The starting design is an antibody Fv set against a CDGSH iron-sulfur domain-containing protein from Actinomycetota. Every structure and outcome here is an in silico prediction, with nothing measured at the bench.

Target sequence: MSETTEGPTKVTLIPDGPLMVTGEVEICDNDGNVLRTASKISLCRCGHSEIKPYCDGAHKRNNFKA

Starting design: VH: EVQLVESGGGLVQPGGSLRLSCEASEISFDIFSSNWVRQAPGKGLEWVSIIDMDGDTDYADSVKGRFTISRDNSKNTMYLQMNSLRAEDTAVYYCARGADPRIFIFWGQGTLVTVSS VL: QSVLTQPPSVSAAPGQKVTISCSGSSSNIGKNAVSWYQQLPGTAPKLLIYDNKYRVSGIPDRFSGSKSGTSATLGITGLQTGDEADYYCGTWDNSLGNNVFGGGTKLTVL

The predicted pose of the binder on its target:
């Protein structure tokens, strides 16, 4: 287990919902270009968001369970 | 479907105060940032304020010290307390939410604030 | 006066193509993702394009976005009268520490 001066980025499994990321991240396309950076962001894990990879509440509309 | 409904707009004199509300129909504050964005009549969009997922707040320089954003998680409602209102604050005020602070996925219908003598 | 510069208006006939430019700087478009919002008359804005080039699901592929350097472009082909709206670009500005928008472009379909 390693420590950094910034601490680890956390990915929290929101019950029946998205992945909540807390910490510095880069969202990249498949060619590795950085599209945006974020430090607090909710990401879809239900597969039904209309704005992938970002959460848009589709987990509720699709009764996602996890 | 997520719906955002603003209320509390109206006519107020310069120097006055108003409190806007934005009630969401579904998703809690814990997974979306919540913002106020305003649009003066016939003009463009201007970001006003944010309360993010963990409750941190920020404001546009033009409103800093006069406006306060807050939320009540139990009512899934955020608020904008507007004090010391000026004519240039006249606008439709939209609440807007996104998966992070920089993307505005959901928008309410807006509530009109008119600051006029 | 907007941090991001858009033309105030553009127009073209049904079936034609337009582009809407959005000019910024190295502190905003040059470093950060660009979104495009459509505001139909009398309605709230809605997200159209995010992260420079990705369409919200259900938005027809005749809408496209791109970014080069400190400028972004929204392209609309096969224009329809229902496309008449105001279009706004938006992004984060690192110097100001907040979100900025263009002044908006009114699209008229003649």
């Amino acid at each position: 287990m390693s420590e950094t001066t910034e601490g680890p980025t956390k990915v929290t499994l929101i019950p029946d919902g998205p992945l909540m990321v807390t910490g510095e991240v880069e969202i990249c396309d498949n060619d590795g270009n950085v599209l945006r950076t974020a430090s607090k962001i909710s990401l879809c894990r239900c597969g039904h968001s209309e704005i992938k990879p970002y959460c848009d509440g589709a987990h509720k509309r699709n009764n996602f369970k996890a | 479907e997520v719906q955002l409904v603003e209320s509390g707009g109206g006519l107020v004199q310069p120097g006055g105060s108003l409190r806007l509300s934005c009630e969401a129909s579904e998703i809690s504050f814990d997974i979306f940032s919540s913002n106020w964005v305003r649009q003066a009549p016939g003009k463009g969009l201007e970001w006003v304020s944010i309360i993010d997922m963990d409750g941190d707040t920020d404001y546009a320089d033009s409103v800093k010290g006069r406006f306060t954003i807050s939320r009540d998680n139990s009512k899934n409602t955020m608020y904008l307390q507007m004090n010391s209102l000026r004519a240039e604050d006249t606008a439709v005020y939209y609440c807007a939410r996104g998966a992070d602070p920089r993307i505005f996925i959901f928008w309410g219908q807006g509530t009109l604030v008119t600051v006029s003598s | 006066q907007s941090v991001l510069t858009q033309p105030p208006s553009v127009s073209a006939a049904p079936g034609q193509k337009v582009t809407i430019s959005c000019s910024g700087s190295s502190s905003n478009i040059g470093k950060n993702a660009v979104s495009w919002y459509q505001q139909l008359p009398g309605t709230a804005p809605k997200l159209l394009i995010y992260d420079n080039k990705y369409r919200v699901s259900g938005i027809p592929d005749r809408f496209s976005g791109s970014k080069s350097g400190t400028s972004a472009t929204l392209g609309i082909t096969g224009l329809q009268t229902g496309d008449e709206a105001d279009y706004y670009c938006g992004t984060w500005d690192n110097s100001l520490g907040n979100n900025v928008f263009g002044g908006g472009t009114k699209l008229t379909v003649l």

Numbering runs sequentially along each chain. Heavy-chain CDR-H1 lies against target I14, P18, M20, C55 and D56, while the aspartates of CDR-H2 gather around target K40. CDR-H3 reaches target R36, I41, S42, I51, Y54 and D56. The light chain contributes mainly through CDR-L2 and neighbouring Y50, which meet target L35, R36, Y54 and the stretch from E50 to K52.

## Variant 1: light-chain K31R

Light-chain K31, in CDR-L1, has no stable contact with the target. Swapping it for arginine is predicted to be tolerated, with no real gain, so the parent sequence stays. The arginine finds no partner either, and although light-chain D51 sits closer to target R36, trading one positive side chain for another here seems to matter little.

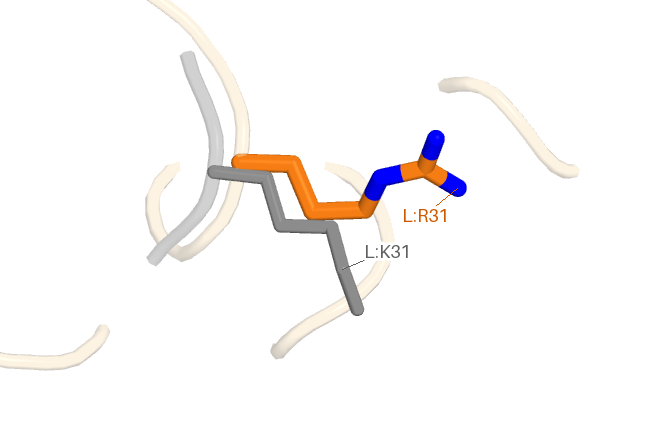
Light-chain K31R, with no target residue near enough to draw; close-ups show the old side chain in gray, the new one in orange and target residues in blue. The close-ups each come from a single predicted structure, whose polar contacts are dashed; the text goes by what most predictions agree on, which may be fewer bonds.

## Variant 2: heavy-chain I103M

In CDR-H3, heavy-chain I103 only grazes target R36 and Y54. With methionine, predicted affinity is higher, and this variant becomes the parent sequence.

M103 rests against both residues, and heavy-chain D100 draws closer to R36, though heavy-chain A99 loses touch with target Y54. A longer, unbranched side chain probably reaches a surface that isoleucine cannot.

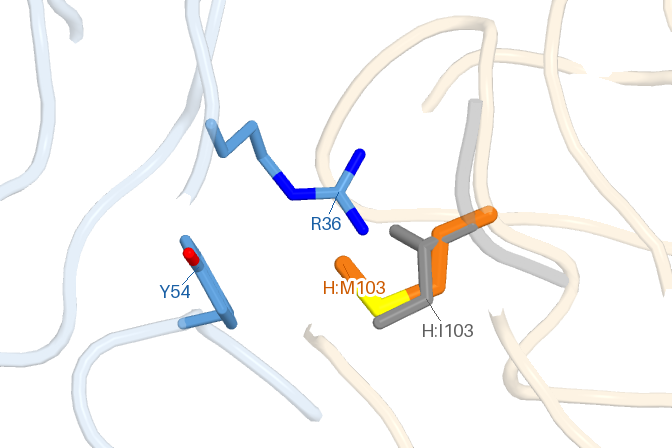
Heavy-chain I103M with target R36 and Y54.

## Variant 3: heavy-chain R102K

Next door, heavy-chain R102 brushes target R36 and T37. Computed binding goes up with lysine, and the swap is carried forward.

K102 hydrogen-bonds to the backbone of target T37. Its compact amine may suit that spot better than arginine's broad tip. Meanwhile, target M20 trades its contact with heavy-chain M53 for one with heavy-chain I31.

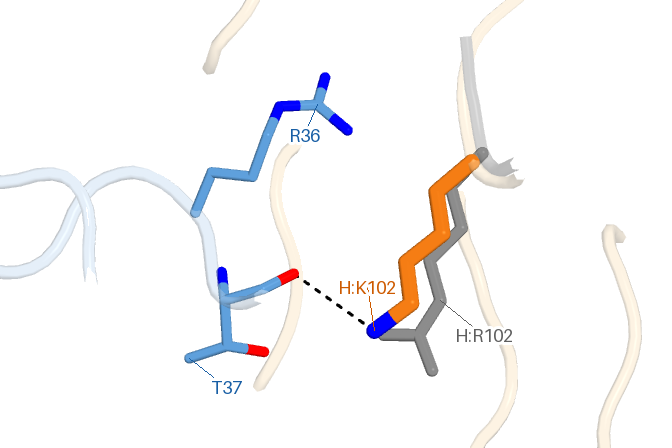
Heavy-chain R102K with target R36 and T37.

## Variant 4: heavy-chain F32Y

This swap adds a hydroxyl to heavy-chain F32, a CDR-H1 ring lying against target C55 and D56. Predicted binding is weaker, so phenylalanine stays.

The tyrosine keeps C55 and hydrogen-bonds to the backbone of target G57, but loses target D56. Accommodating the hydroxyl may pull the ring from its seat, at a cost the new bond does not repay.

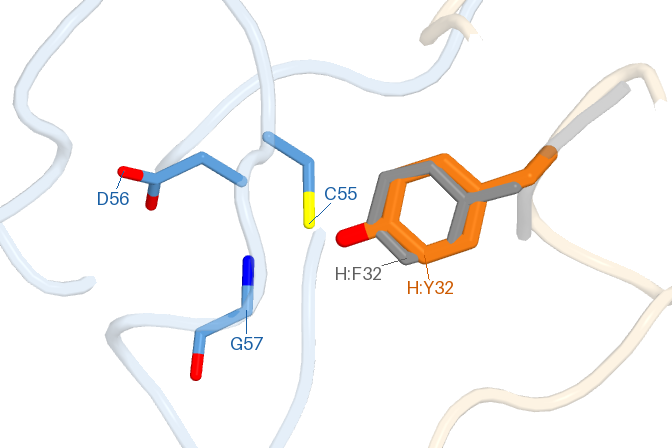
Heavy-chain F32Y with target C55, D56 and G57.

## Variant 5: heavy-chain F106K

Heavy-chain F106, at the end of CDR-H3, leans on target D56. Replacing it with lysine leaves computed binding about level, and the parent sequence is unchanged.

The lysine forms no salt bridge or other lasting contact. Heavy-chain I105 now touches target D56, which may make up for the missing ring.

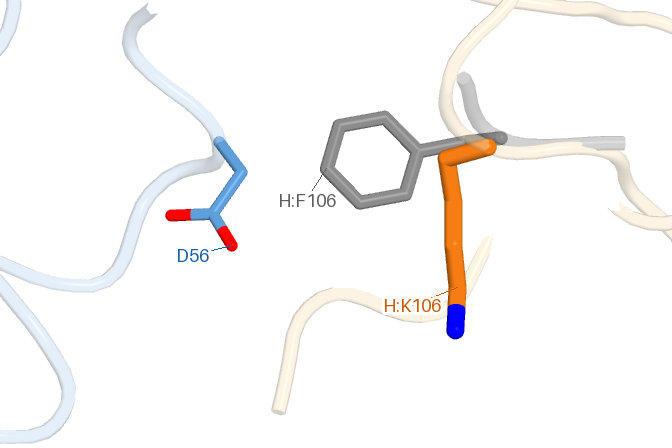
Heavy-chain F106K with target D56.

## Variant 6: light-chain W92F

Light-chain W92 sits in CDR-L3 without a persistent target contact. A phenylalanine there is predicted to be tolerated but offers no advantage, and it is not kept. The smaller ring also stays clear of the target, which likely explains the indifference.

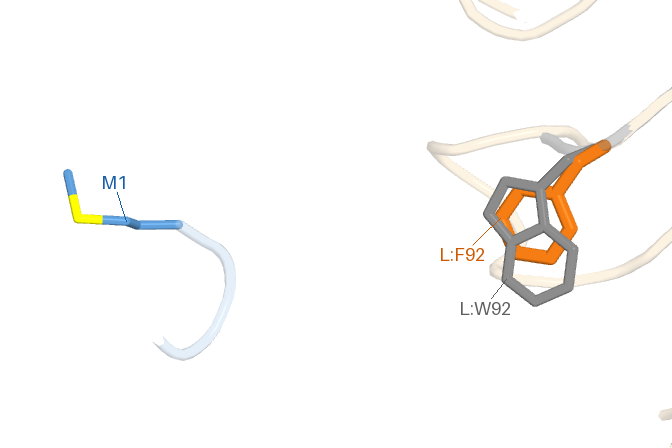
Light-chain W92F with target M1.

## Variant 7: light-chain D51E

Glutamate lengthens light-chain D51, a CDR-L2 residue that nestles against target L35, R36 and Y54, forming a salt bridge with R36 and a hydrogen bond with Y54. The variant is inferior by the score and is set aside.

E51 keeps all these interactions, so its own contacts do not explain the drop. Light-chain A33 does lose touch with target R36, suggesting that the extra length disturbs the fit around that arginine.

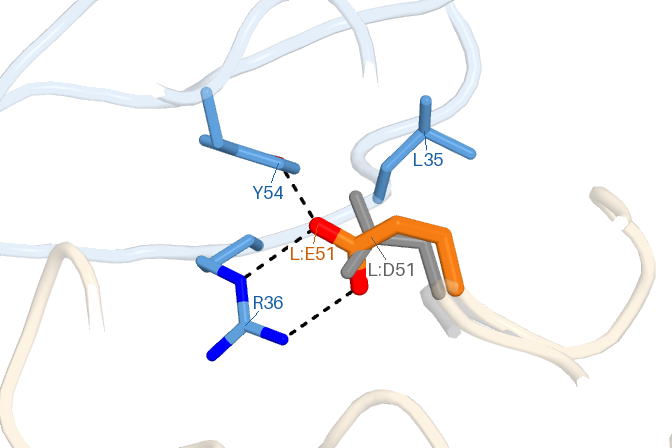
Light-chain D51E with target L35, R36 and Y54.

## Variant 8: heavy-chain D54G

Heavy-chain D54, in CDR-H2, lies against target K40 and forms a salt bridge with it. Predicted affinity hardly moves with glycine, and the parent sequence stands.

The bridge disappears and G54 scarcely reaches the lysine, but heavy-chain D52 moves in closer. The neighbouring aspartates probably satisfy the charge.

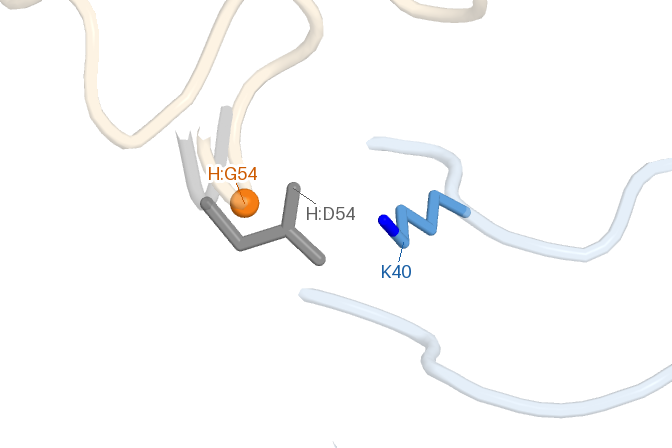
Heavy-chain D54G with target K40.

## Variant 9: heavy-chain D100L

In CDR-H3, heavy-chain D100 touches target R36 and I41 and pairs its charge with R36. Leucine, similar in shape but nonpolar, is predicted to be severely damaging and is dropped.

L100 still touches both residues and adds target Y54, but the salt bridge is gone and heavy-chain M103 loses R36. Added hydrophobic contact appears to be a poor substitute for a negative charge beside this arginine.

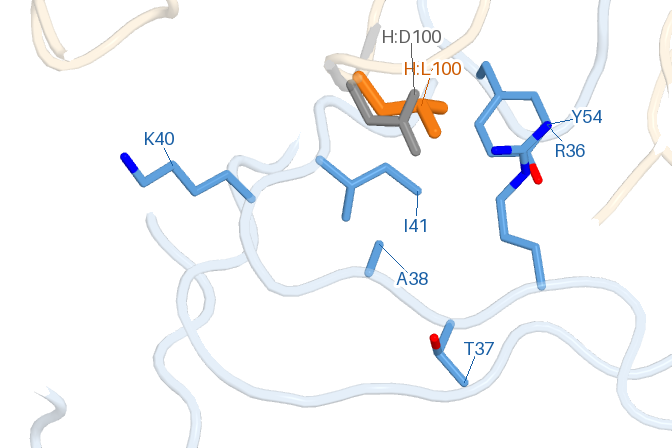
Heavy-chain D100L with target R36, T37, A38, K40, I41 and Y54.

## Variant 10: light-chain S57H

Light-chain S57, in CDR-L2, rests against target E50, and their backbones share a hydrogen bond. With histidine, predicted binding is essentially the same, so serine stays. Both interactions survive, plausibly because a backbone bond asks little of the side chain.

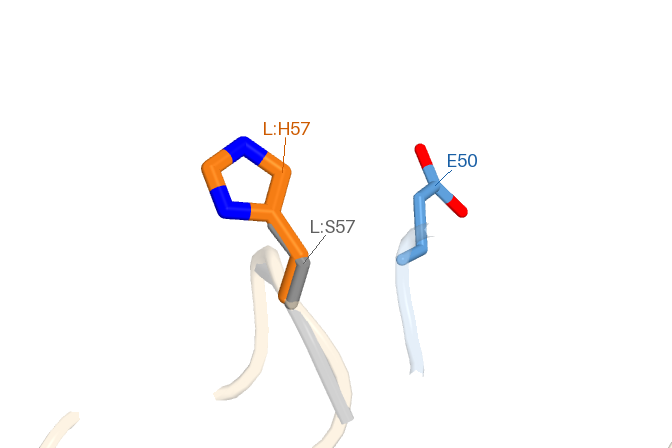
Light-chain S57H with target E50.

## Variant 11: heavy-chain A99Y

Heavy-chain A99 holds CDR-H3 to target S42 through a hydrogen bond between their backbones. When it becomes tyrosine, computed binding goes down sharply, and the parent sequence keeps its alanine.

Y99 looks well connected, bonding to the backbones of target S42 and C55 and pressing against target Y54 and C55. However, heavy-chain I31 comes away from target I14, P18 and M20. The bulky ring probably wedges CDR-H1 off that hydrophobic patch.

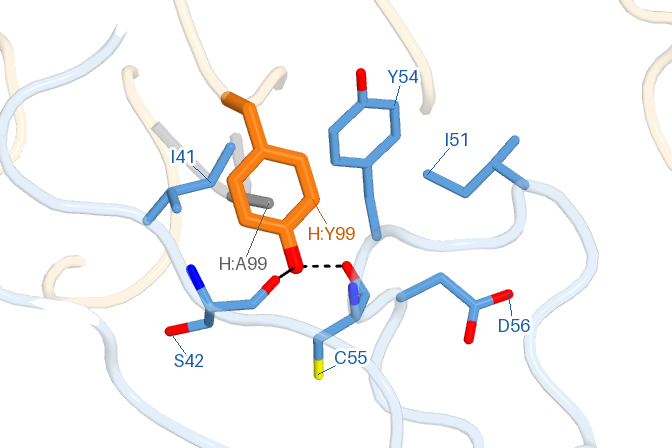
Heavy-chain A99Y with target I41, S42, I51, Y54, C55 and D56.

## Variant 12: heavy-chain D54A

Heavy-chain D54, with its salt bridge to target K40, now becomes alanine. The swap is predicted to be neutral and is not adopted. A54 touches the lysine without pairing with its charge, and together with the glycine result this suggests that the bridge is dispensable.

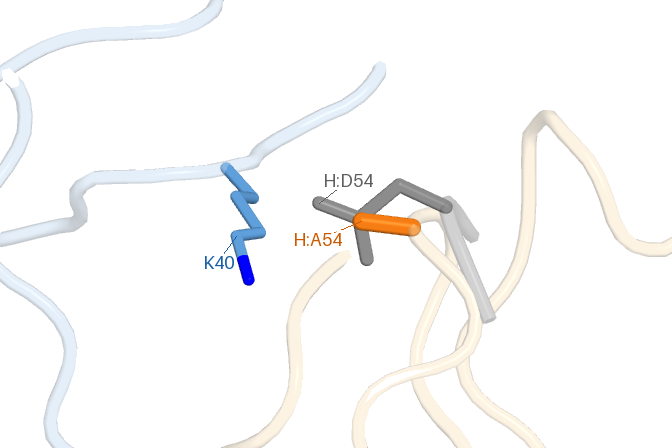
Heavy-chain D54A with target K40.

## Variant 13: heavy-chain P101E

Heavy-chain P101, in CDR-H3, makes only glancing contact with target K40. Glutamate is predicted to be advantageous and joins the parent sequence.

E101 has no steady contact of its own, so the benefit is probably indirect. Heavy-chain K102 gains a further hydrogen bond to target T37, perhaps because removing proline lets the loop relax. Negative charge near target R36 and K40 could also help.

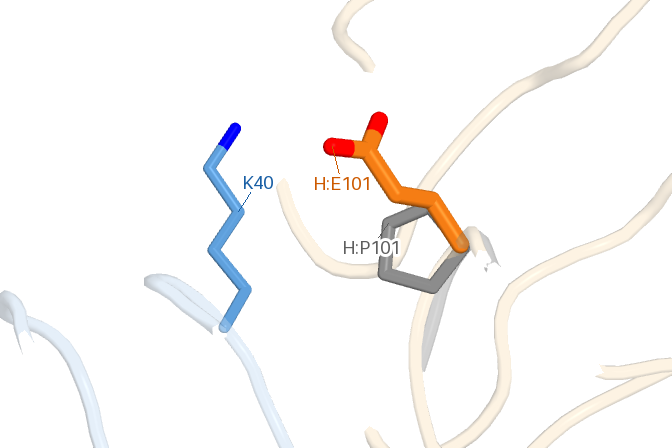
Heavy-chain P101E with target K40.

## Variant 14: heavy-chain D56P

Heavy-chain D56 is another CDR-H2 aspartate with a salt bridge to target K40. Proline leaves predicted affinity much as it was, and the parent sequence holds. P56 only skims the lysine, so again the remaining aspartates seem sufficient.

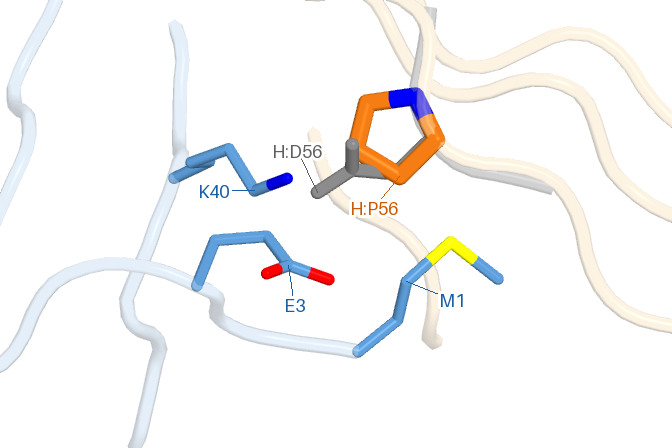
Heavy-chain D56P with target M1, E3 and K40.

## Variant 15: heavy-chain M103F

Heavy-chain M103, lying against target R36 and Y54, becomes phenylalanine. Predicted binding is weaker, so methionine is retained.

The ring keeps both contacts and adds target I51, but heavy-chain D100 sits less snugly against R36. Since methionine is superior by the score to both isoleucine and phenylalanine, this site seems to need reach combined with flexibility.

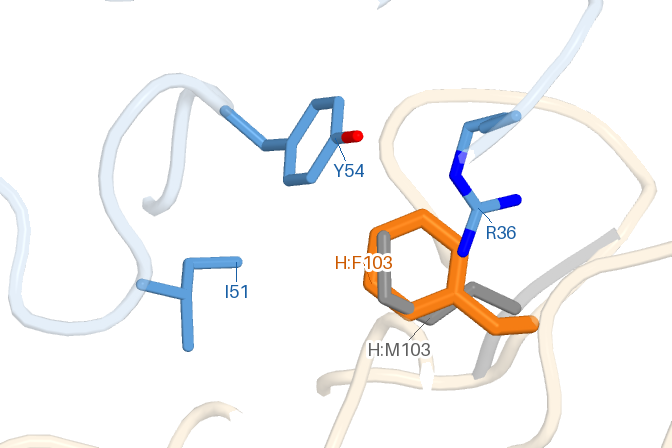
Heavy-chain M103F with target R36, I51 and Y54.

## The resulting design

The best design is variant 13, carrying heavy-chain P101E, R102K and I103M, all in CDR-H3. Its predicted binding is much stronger than the starting design's, and its interface is modelled with confidence.

Final design: VH: EVQLVESGGGLVQPGGSLRLSCEASEISFDIFSSNWVRQAPGKGLEWVSIIDMDGDTDYADSVKGRFTISRDNSKNTMYLQMNSLRAEDTAVYYCARGADEKMFIFWGQGTLVTVSS VL: QSVLTQPPSVSAAPGQKVTISCSGSSSNIGKNAVSWYQQLPGTAPKLLIYDNKYRVSGIPDRFSGSKSGTSATLGITGLQTGDEADYYCGTWDNSLGNNVFGGGTKLTVL

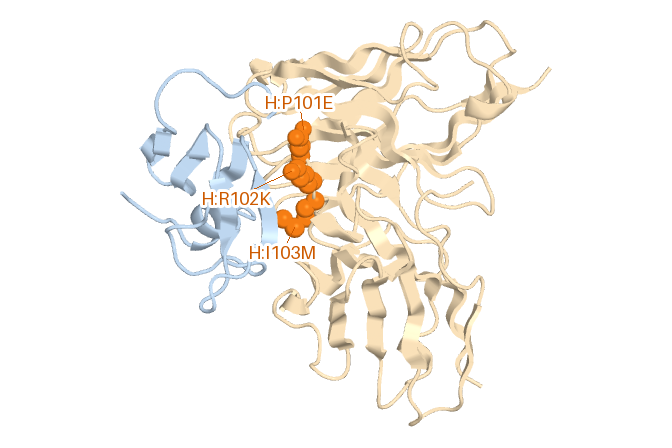
The final complex, with the target in pale blue, the binder in pale orange and the side chains that differ from the start as orange spheres.

## What this target wants

The predictions favor a close, acidic setting for target R36, with aspartate at both heavy-chain 100 and light-chain 51. Beside it, they favor a flexible methionine at heavy-chain 103 against target R36 and Y54, a lysine at heavy-chain 102 bonding to target T37, and glutamate over proline at heavy-chain 101. They also prefer a small residue at heavy-chain 99, leaving heavy-chain I31 on the target's hydrophobic patch, and phenylalanine at heavy-chain 32 against target C55 and D56.

There is more freedom around target K40, where heavy-chain D54 or D56 can each be replaced singly. Heavy-chain 106 and light-chain 31, 57 and 92 also accept the swaps tried.

The changes to avoid are removing the charge at heavy-chain 100, lengthening light-chain D51, adding a hydroxyl to heavy-chain F32 and placing a bulky ring at heavy-chain 99 or 103. In these models, a new contact is seldom worth having if it displaces an existing one around target R36 or under CDR-H1.